# Designing a minibinder against an F5/8 type C domain

A tryptophan in a loop is the landmark of this site on an F5/8 type C domain-containing protein from Comamonadaceae. Around it lie acidic and basic side chains and loop backbone available for hydrogen bonds. All structures and outcomes here are computed predictions, and no binding has been measured.

Target: MATTTKASLVNVALNKPATQSSVSRWSKPDEAGMAVNGIKSGEYSFHTDLEANPWWQVDLQEIFPITSLRIFNRGAKGSTTADRAKSLTVLISNDQARWEKIYSGGLSFGGELDGAPLILNTRGSKARYVRLQLEEKNYLHIDEVEIYTEVAKKGTAGKKKPAAKK

Starting binder: MVDFAEAIRRLADGDPEGARELRDVVEELLGISREDFHEFRAELRAAIATASEDDARRIRRGASIVLEELERLR

Computed backbone of the complex, before any changes:
Amino acid sequence: MATTTKASLVNVALNKPATQSSVSRWSKPDEAGMAVNGIKSGEYSFHTDLEANPWWQVDLQEIFPITSLRIFNRGAKGSTTADRAKSLTVLISNDQARWEKIYSGGLSFGGELDGAPLILNTRGSKARYVRLQLEEKNYLHIDEVEIYTEVAKKGTAGKKKPAAKK
Amino acid sequence: MVDFAEAIRRLADGDPEGARELRDVVEELLGISREDFHEFRAELRAAIATASEDDARRIRRGASIVLEELERLR
Repeated sequence: MATTTKASLVNVALNKPATQSSVSRWSKPDEAGMAVNGIKSGEYSFHTDLEANPWWQVDLQEIFPITSLRIFNRGAKGSTTADRAKSLTVLISNDQARWEKIYSGGLSFGGELDGAPLILNTRGSKARYVRLQLEEKNYLHIDEVEIYTEVAKKGTAGKKKPAAKK
Repeated sequence: MVDFAEAIRRLADGDPEGARELRDVVEELLGISREDFHEFRAELRAAIATASEDDARRIRRGASIVLEELERLR
């Protein structure tokens, strides 16, 4: 039996390069990275145009075993603009050629404004690329995406929460 | 940008003028350039980053009201 090691969660999306499928008049080009800059405005960081299957994607720059994700929407759960994201799918990939869908939508969610972000427990699925995509014609706009991996913590065996939270 | 911070504070304090003042901000934003609109967004983010916990929460609420209404009108 291996010794028990307390783990901590690290947001590996922080300040990683991101791209998006399009840019609406409501944002600037190259704001995809603001969804991983650690600042939650309670509104959107990037805003795609109205298009079929809009997407946003982050390159974590190496493969991580992903424990959980938190996706902070604009506004509050159930509002008109926040609910544009009800069809959200989340896909992961190591090479951008093969994608695995790890979440298939259907839930309203909010963000920092109402404390109700979408939280996905992914149990160590390996990913370098993480994509958010709507499977309909719509706008995609998200405030922040946090992507957590577990790292072993040496020394003190203090109590550690098993899921990422803030 | 006229009185955004004051409108937010009044709204958070339950002052009925706060909602009218945020509507005035929306009407002003409808008339500015896209570049000035994005400067407004950058100022909101900067204000949140430097505000107290209570003020940041108020700014987020006001931003949501303004940006939601602006998108509805356009």

The 74-residue binder meets the target mainly through helix 3 (including positions 34 to 48) and helix 4 (including 53 to 71). Each step mutates the reference, meaning the best design so far. Target residues are always marked as such, and all others are the binder's.

## Step 1: A63L, E68K, E71I

What happens when helix 4 gives up two acids and an alanine grows?

Result: Predicted affinity falls sharply, and the model cannot place the binder reliably. In the reference, Glu71 forms salt bridges with target Arg74 and Arg84 and hydrogen-bonds to target His47, which isoleucine cannot do. Glu68 bonds to target Thr81, and Ala63 grazes target Glu43. Losing the acids is a plausible cause.

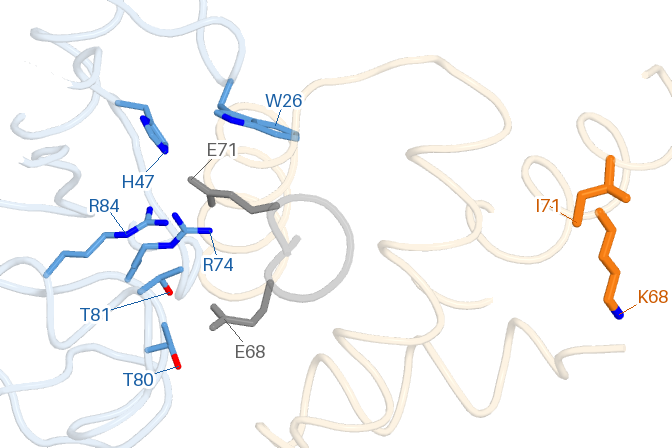
E71I and E68K, overlaid on the earlier pose near target Trp26, His47, Arg74, Thr81 and Arg84, with old side chains gray, new ones orange and target residues blue. Throughout, dashed lines are the polar contacts of just the one model drawn; the discussion ignores those that don't recur across predictions.

## Step 2: I59L, S64R, E68R, R74Q

How does a more basic helix 4 fare?

Result: Predicted affinity falls. Ser64 hydrogen-bonds to target Glu43, whereas Arg64 lies against target Gly75 and Leu113. Arg68 loses the bond to target Thr81 and brings positive charge toward target Arg74. Gln74 still touches target Trp26, and position 59 stays off the interface.

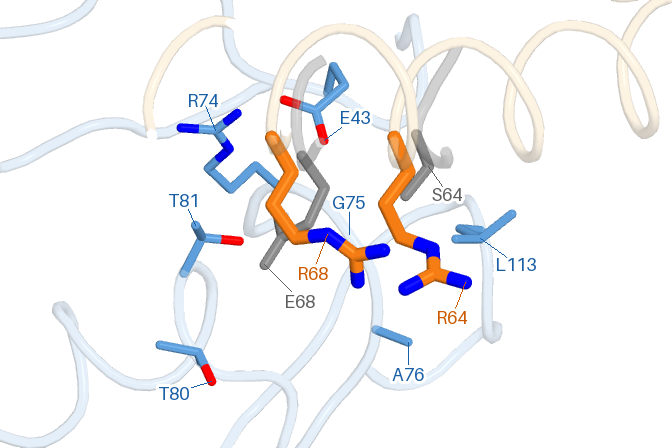
S64R and E68R near target Glu43, Arg74, Gly75, Thr81 and Leu113.

## Step 3: R34L, H38Y, E71K, R74I

What follows from reworking the residues around the target's tryptophan?

Result: The predicted affinity drops. Lys71 pairs with target Glu43, abandoning the partners of Glu71. That may outweigh new contacts from Leu34 to target Trp26 and from Ile74 to target Tyr44, His47 and Arg84. Tyr38 bonds to the backbone of target Arg25, where His38 uses target Ser27.

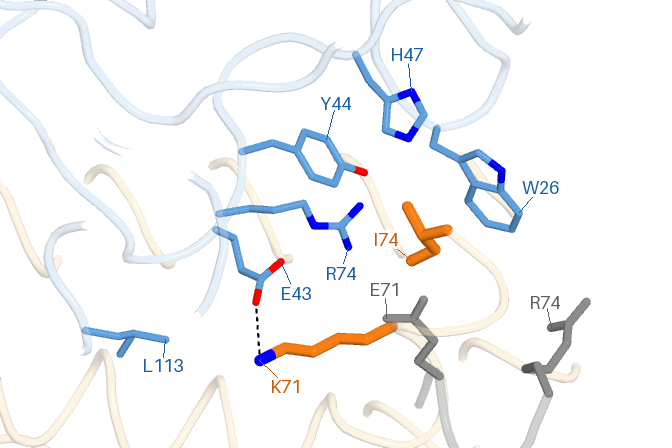
E71K and R74I near target Trp26, Glu43, Tyr44, His47 and Arg74, with the old binder overlaid on the new pose.

## Step 4: E71R

What does reversing this charge do on its own?

Result: A steep fall in predicted affinity follows. Arg71 still touches target Trp26 and bonds to target His47, but it faces target Arg74 and Arg84 with a like charge. Repulsion in place of salt bridges is the likely reason.

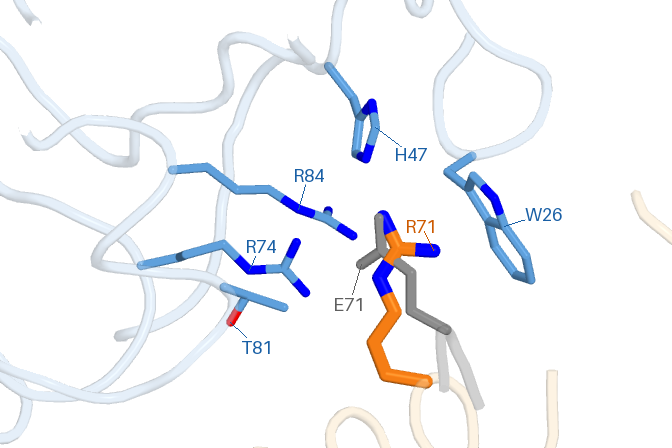
E71R among target Trp26, His47, Arg74 and Arg84.

## Step 5: R57Q

Does a shorter, neutral side chain at position 57 make a difference?

Result: Predicted affinity rises, and R57Q joins the reference. Arg57 has no lasting target contact. Gln57 hydrogen-bonds to the backbone of target Glu112 and Leu113 and rests against that leucine. Its amide, which can both donate and accept hydrogen bonds, seems well suited to this loop.

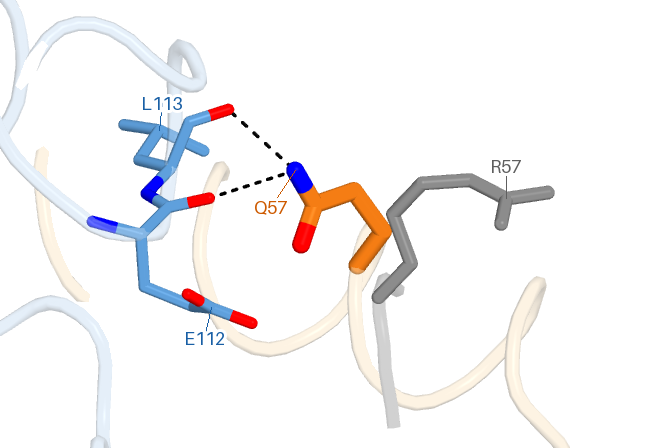
R57Q beside target Glu112 and Leu113.

## Step 6: R45K, R60K, S64A

Can lysines stand in for two arginines while a serine loses its hydroxyl?

Result: Predicted affinity is much lower. Arg60 bonds to the backbone of target Lys40 and lies along target Ser41, Gly42 and Glu112. Lys60 gains a salt bridge to target Glu112 but loses the backbone bond, and Gln57 loses its bonds too. Positions 45 and 64 touch only lightly before and after, so suspicion falls on R60K.

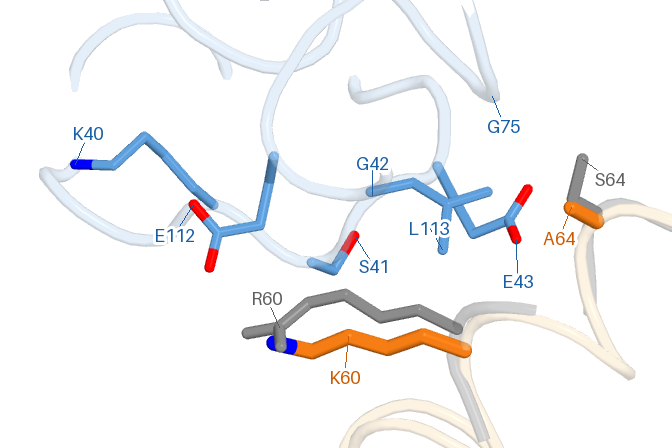
R60K and S64A near target Lys40, Ser41, Gly42, Glu43 and Glu112.

## Step 7: R45M, S64Y, E71D

What comes of a shorter acid at 71, with methionine at 45 and tyrosine at 64?

Result: Predicted affinity plunges, leaving no dependable pose. Aspartate keeps the charge of Glu71 but may not reach target His47, Arg74 and Arg84. Tyrosine could also crowd the space where Ser64 brushes target Glu43, and Met45 removes a charge near target Glu31. These effects cannot be separated.

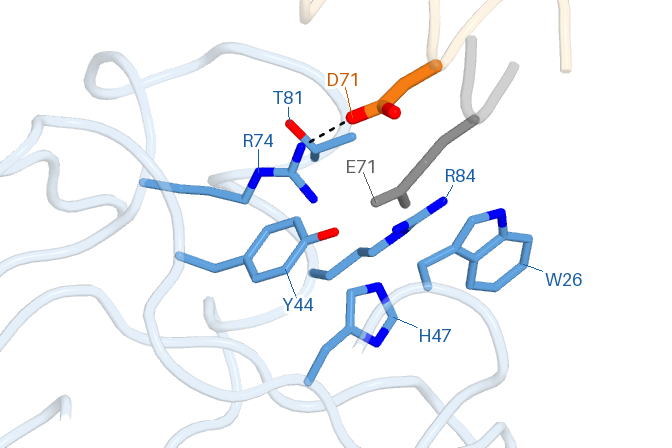
E71D near target Trp26, His47, Arg74 and Arg84.

## Step 8: M1F, E53D, L67I

What do three fairly conservative swaps achieve?

Result: They raise predicted affinity, and all are carried forward. Only position 67 touches the target, with isoleucine resting on target Glu43 as leucine does. Ser64 and Glu68 also settle against that glutamate, while Leu70 eases off target Trp26. The contacts do not clearly explain the gain.

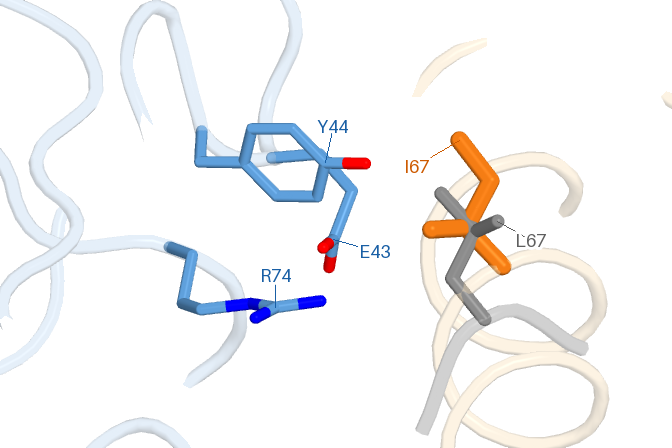
L67I beside target Glu43, Tyr44 and Arg74.

## Step 9: F37D, R45K, R61V, E68S

How does the binder respond to smaller side chains on both helices?

Result: Predicted affinity falls a long way, and the placement becomes uncertain. Asp37 replaces a ring that lies against target Trp26, and Ser68 cannot keep the salt bridge from Glu68 to target Arg74. Either could matter. The replaced Arg45 touches target Ile39, and Arg61 skims target Leu113.

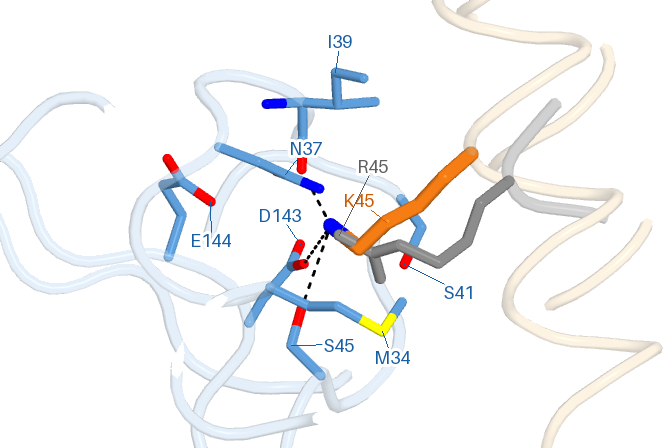
R45K near target Met34, Ile39, Ser41, Ser45 and Asp143.

## Step 10: R34I, F37W, R45N, E71V

What if four charged or aromatic residues give way to other neutral ones?

Result: There is a large fall in predicted affinity, and the binder shifts. Val71 keeps none of the glutamate's contacts, a likely cost given step 4. Trp37 leaves target Trp26 for target Tyr44. Ile34 adds contact with target Trp26, and Asn45 stays on target Ile39.

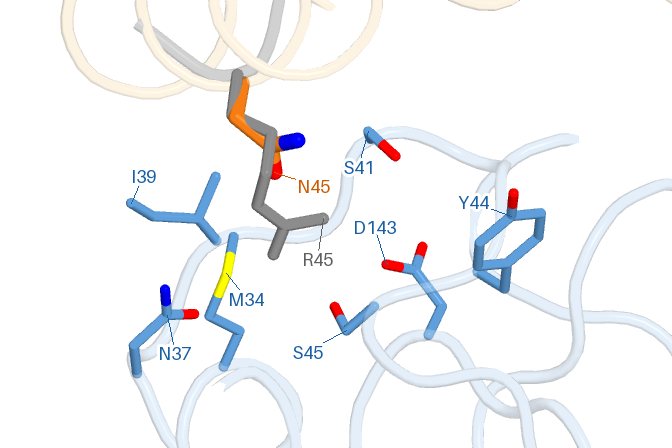
R45N near target Met34, Ile39, Ser41, Tyr44 and Asp143.

## Step 11: F37E, R41N, R60F, I67D

What is the effect of adding two acids and removing two arginines?

Result: Predicted affinity collapses, with no trustworthy pose. Asn41 cannot supply the salt bridge from Arg41 to target Glu31, nor Phe60 the hydrogen bond to target Lys40. Acids also replace the hydrophobic groups against target Trp26 and Glu43. Any of these might be responsible.

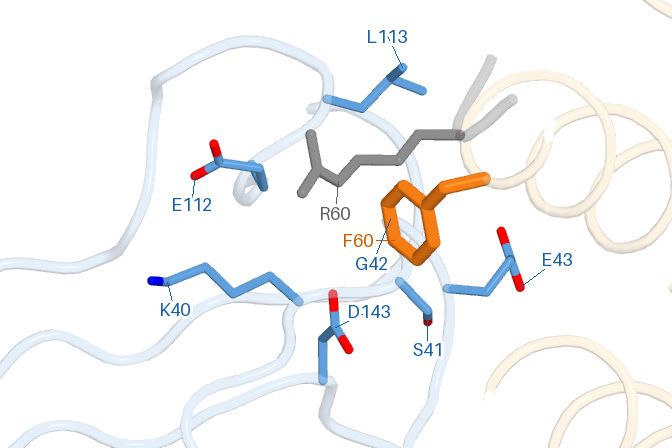
R60F overlaid on the earlier pose near target Lys40, Ser41, Gly42 and Glu112.

## Step 12: I67Y

How does an aromatic ring fare at position 67?

Result: The ring lowers predicted affinity greatly. Tyr67 touches target Glu43, as Ile67 does, but Ser64 and Glu68 no longer lie against that residue. Its bulk probably disturbs the neighbours' fit.

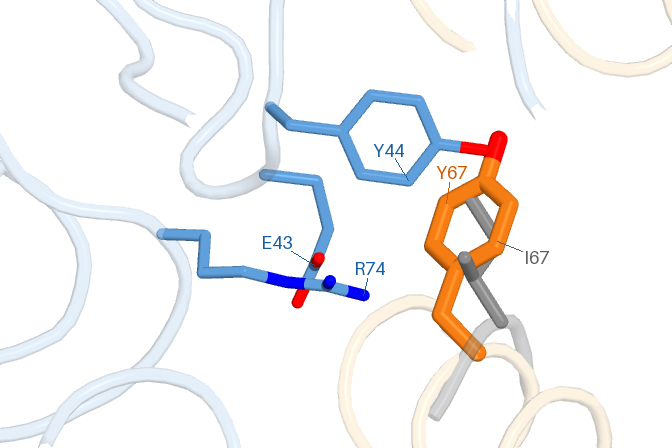
I67Y beside target Glu43, Tyr44 and Arg74.

## Step 13: S64D

What does an acid do in place of this serine?

Result: Predicted affinity falls heavily, and the binder adopts a different pose. Ser64 hydrogen-bonds to target Glu43, while Asp64 makes no stable contact. Replacing a hydrogen-bond donor with a negative charge probably repels the glutamate.

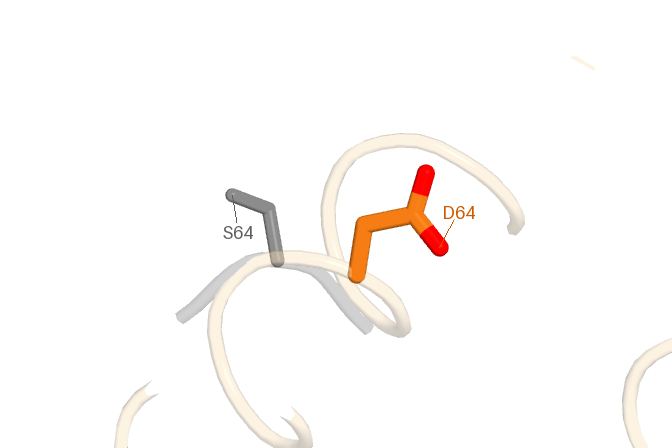
S64D, with the old binder overlaid on the new pose and no target residue near enough to draw.

## Step 14: R61L, S64H, E68D

How do leucine, histidine and a shorter acid work together on helix 4?

Result: Together they lower predicted affinity. Leu61 sits more firmly on target Leu113 than Arg61, and Asp68 keeps the bonds to target Arg74 and Thr81. His64 gives up target Glu43 for target Gly75 and Leu113, as Arg64 does in step 2, making it the likeliest culprit.

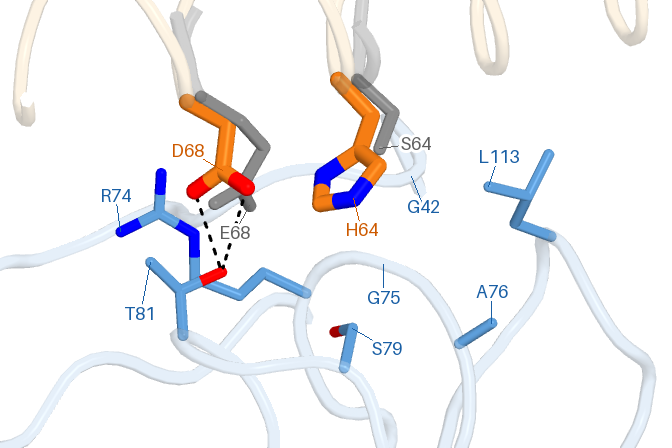
S64H and E68D near target Arg74, Gly75, Thr81 and Leu113.

## Step 15: F37Q

Can an amide take over from the phenyl ring?

Result: Predicted affinity drops steeply, and no pose is convincing. Phe37 lies against target Trp26, and flexible, polar glutamine presumably cannot offer the same flat, hydrophobic face.

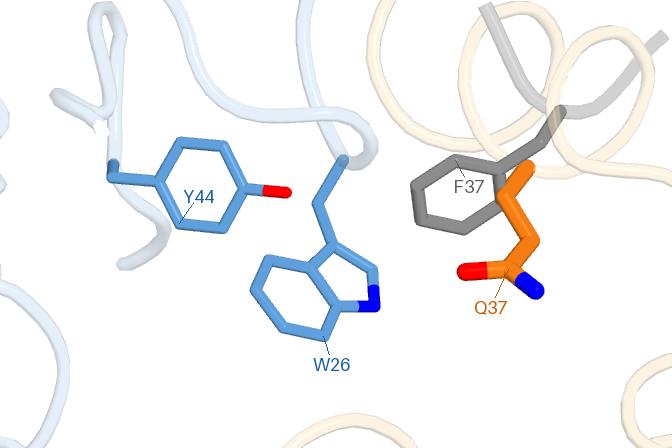
F37Q near target Trp26 and Tyr44.

## Step 16: R41K

Are arginine and lysine interchangeable at position 41?

Result: With lysine, predicted affinity is far lower and the pose is unresolved. Arg41 pairs with target Glu31 while bonding to the backbone of target Tyr44 and Ser45. Lysine keeps the charge, but its single amino group probably cannot span these partners as a broad guanidinium group does.

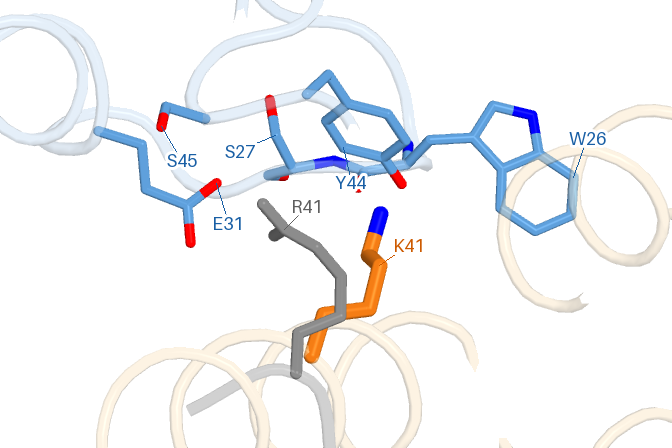
R41K overlaid on the earlier pose near target Glu31, Tyr44 and Ser45.

## Step 17: R34M, E68D, L70V, R74Q

What happens when two arginines become neutral and two other side chains shorten?

Result: Predicted affinity goes up, and this variant becomes the reference. Met34 adds contact with target Trp26, Val70 meets that ring more closely than Leu70, and Gln74 stays on it. Asp68 retains target Arg74 and Thr81. His38 and Arg45 gain backbone bonds to target Arg25 and Tyr44, respectively.

Better packing and less positive charge near target Arg25 may both help, but no mutation can take sole credit. E68D and R74Q also appear in variants that fare worse.

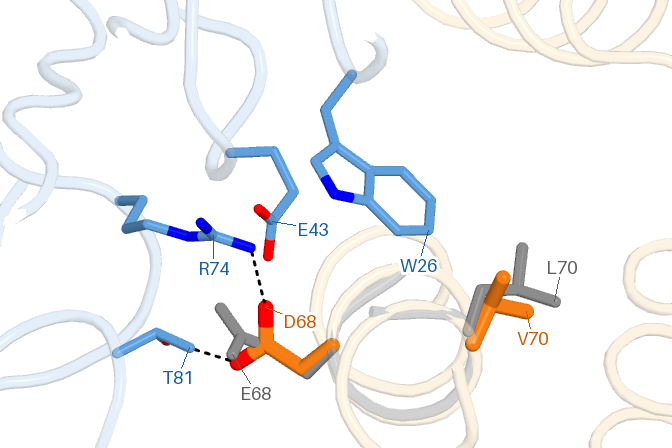
E68D and L70V near target Trp26, Glu43, Arg74 and Thr81.

## Step 18: F4L, S52N, Q74N

What does a shorter terminal amide do, alongside two changes away from the interface?

Result: Predicted affinity declines. Asn74 stays on target Trp26 and adds a backbone hydrogen bond with target Arg25, while positions 4 and 52 remain out of contact. Arg45 loses its bonds to target Ser41 and Tyr44, which may explain the fall, though the mutation responsible is unclear.

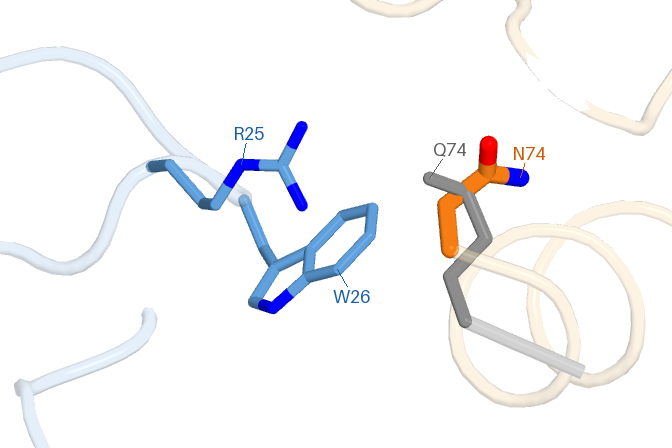
Q74N beside target Arg25 and Trp26.

## Step 19: F37Y

Does adding a hydroxyl to this ring matter?

Result: Predicted affinity holds about steady, and the reference keeps Phe37. Tyr37 lies against target Trp26 just as phenylalanine does, suggesting that the shared ring is what counts.

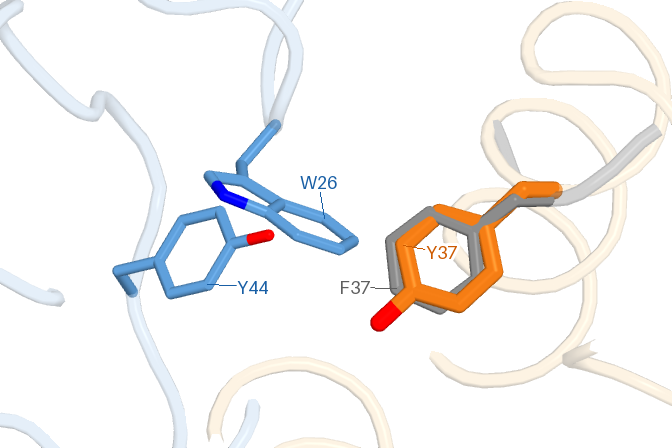
F37Y near target Trp26 and Tyr44.

## The final design

The best design comes from step 17 and carries M1F, R34M, E53D, R57Q, L67I, E68D, L70V and R74Q. Its predicted affinity is far above that of the start, and its interface is modelled with confidence.

Final binder: FVDFAEAIRRLADGDPEGARELRDVVEELLGISMEDFHEFRAELRAAIATASDDDAQRIRRGASIVIDEVERLQ

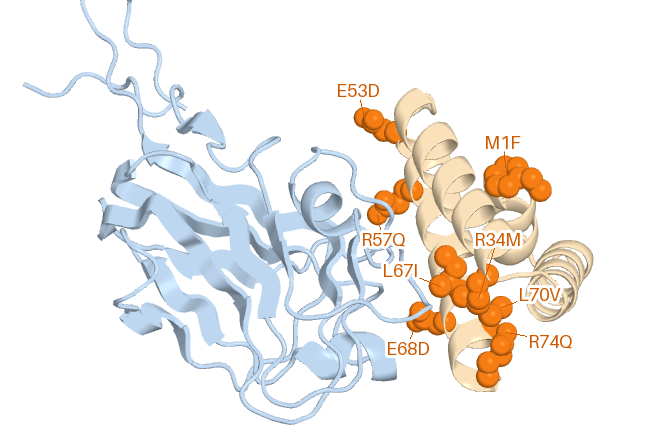
The final complex, with the target pale blue, the binder pale orange and side chains that differ from the start as orange spheres.

## What this target wants

The predictions favor a mostly hydrophobic cradle for target Trp26. Phenylalanine or tyrosine at 37 is central, with Met34, His38, Val70 and Gln74 around it in the final design.

They also favor charges matched in sign and shape: Arg41 for target Glu31 and the nearby backbone, Glu71 for target His47, Arg74 and Arg84, and an acid at 68 for target Arg74 and Thr81. Gln57 and Arg60 bond to loop backbone, and Arg45 ends up paired with target Asp143, although positions 45, 60 and 68 are never tested alone. Beside target Glu43, the preference is for a small serine at 64 and an aliphatic residue such as isoleucine at 67.

The changes to avoid, judging by these predictions, are a positive charge at 71, lysine at 41, a non-aromatic polar residue at 37, aspartate at 64 and tyrosine at 67.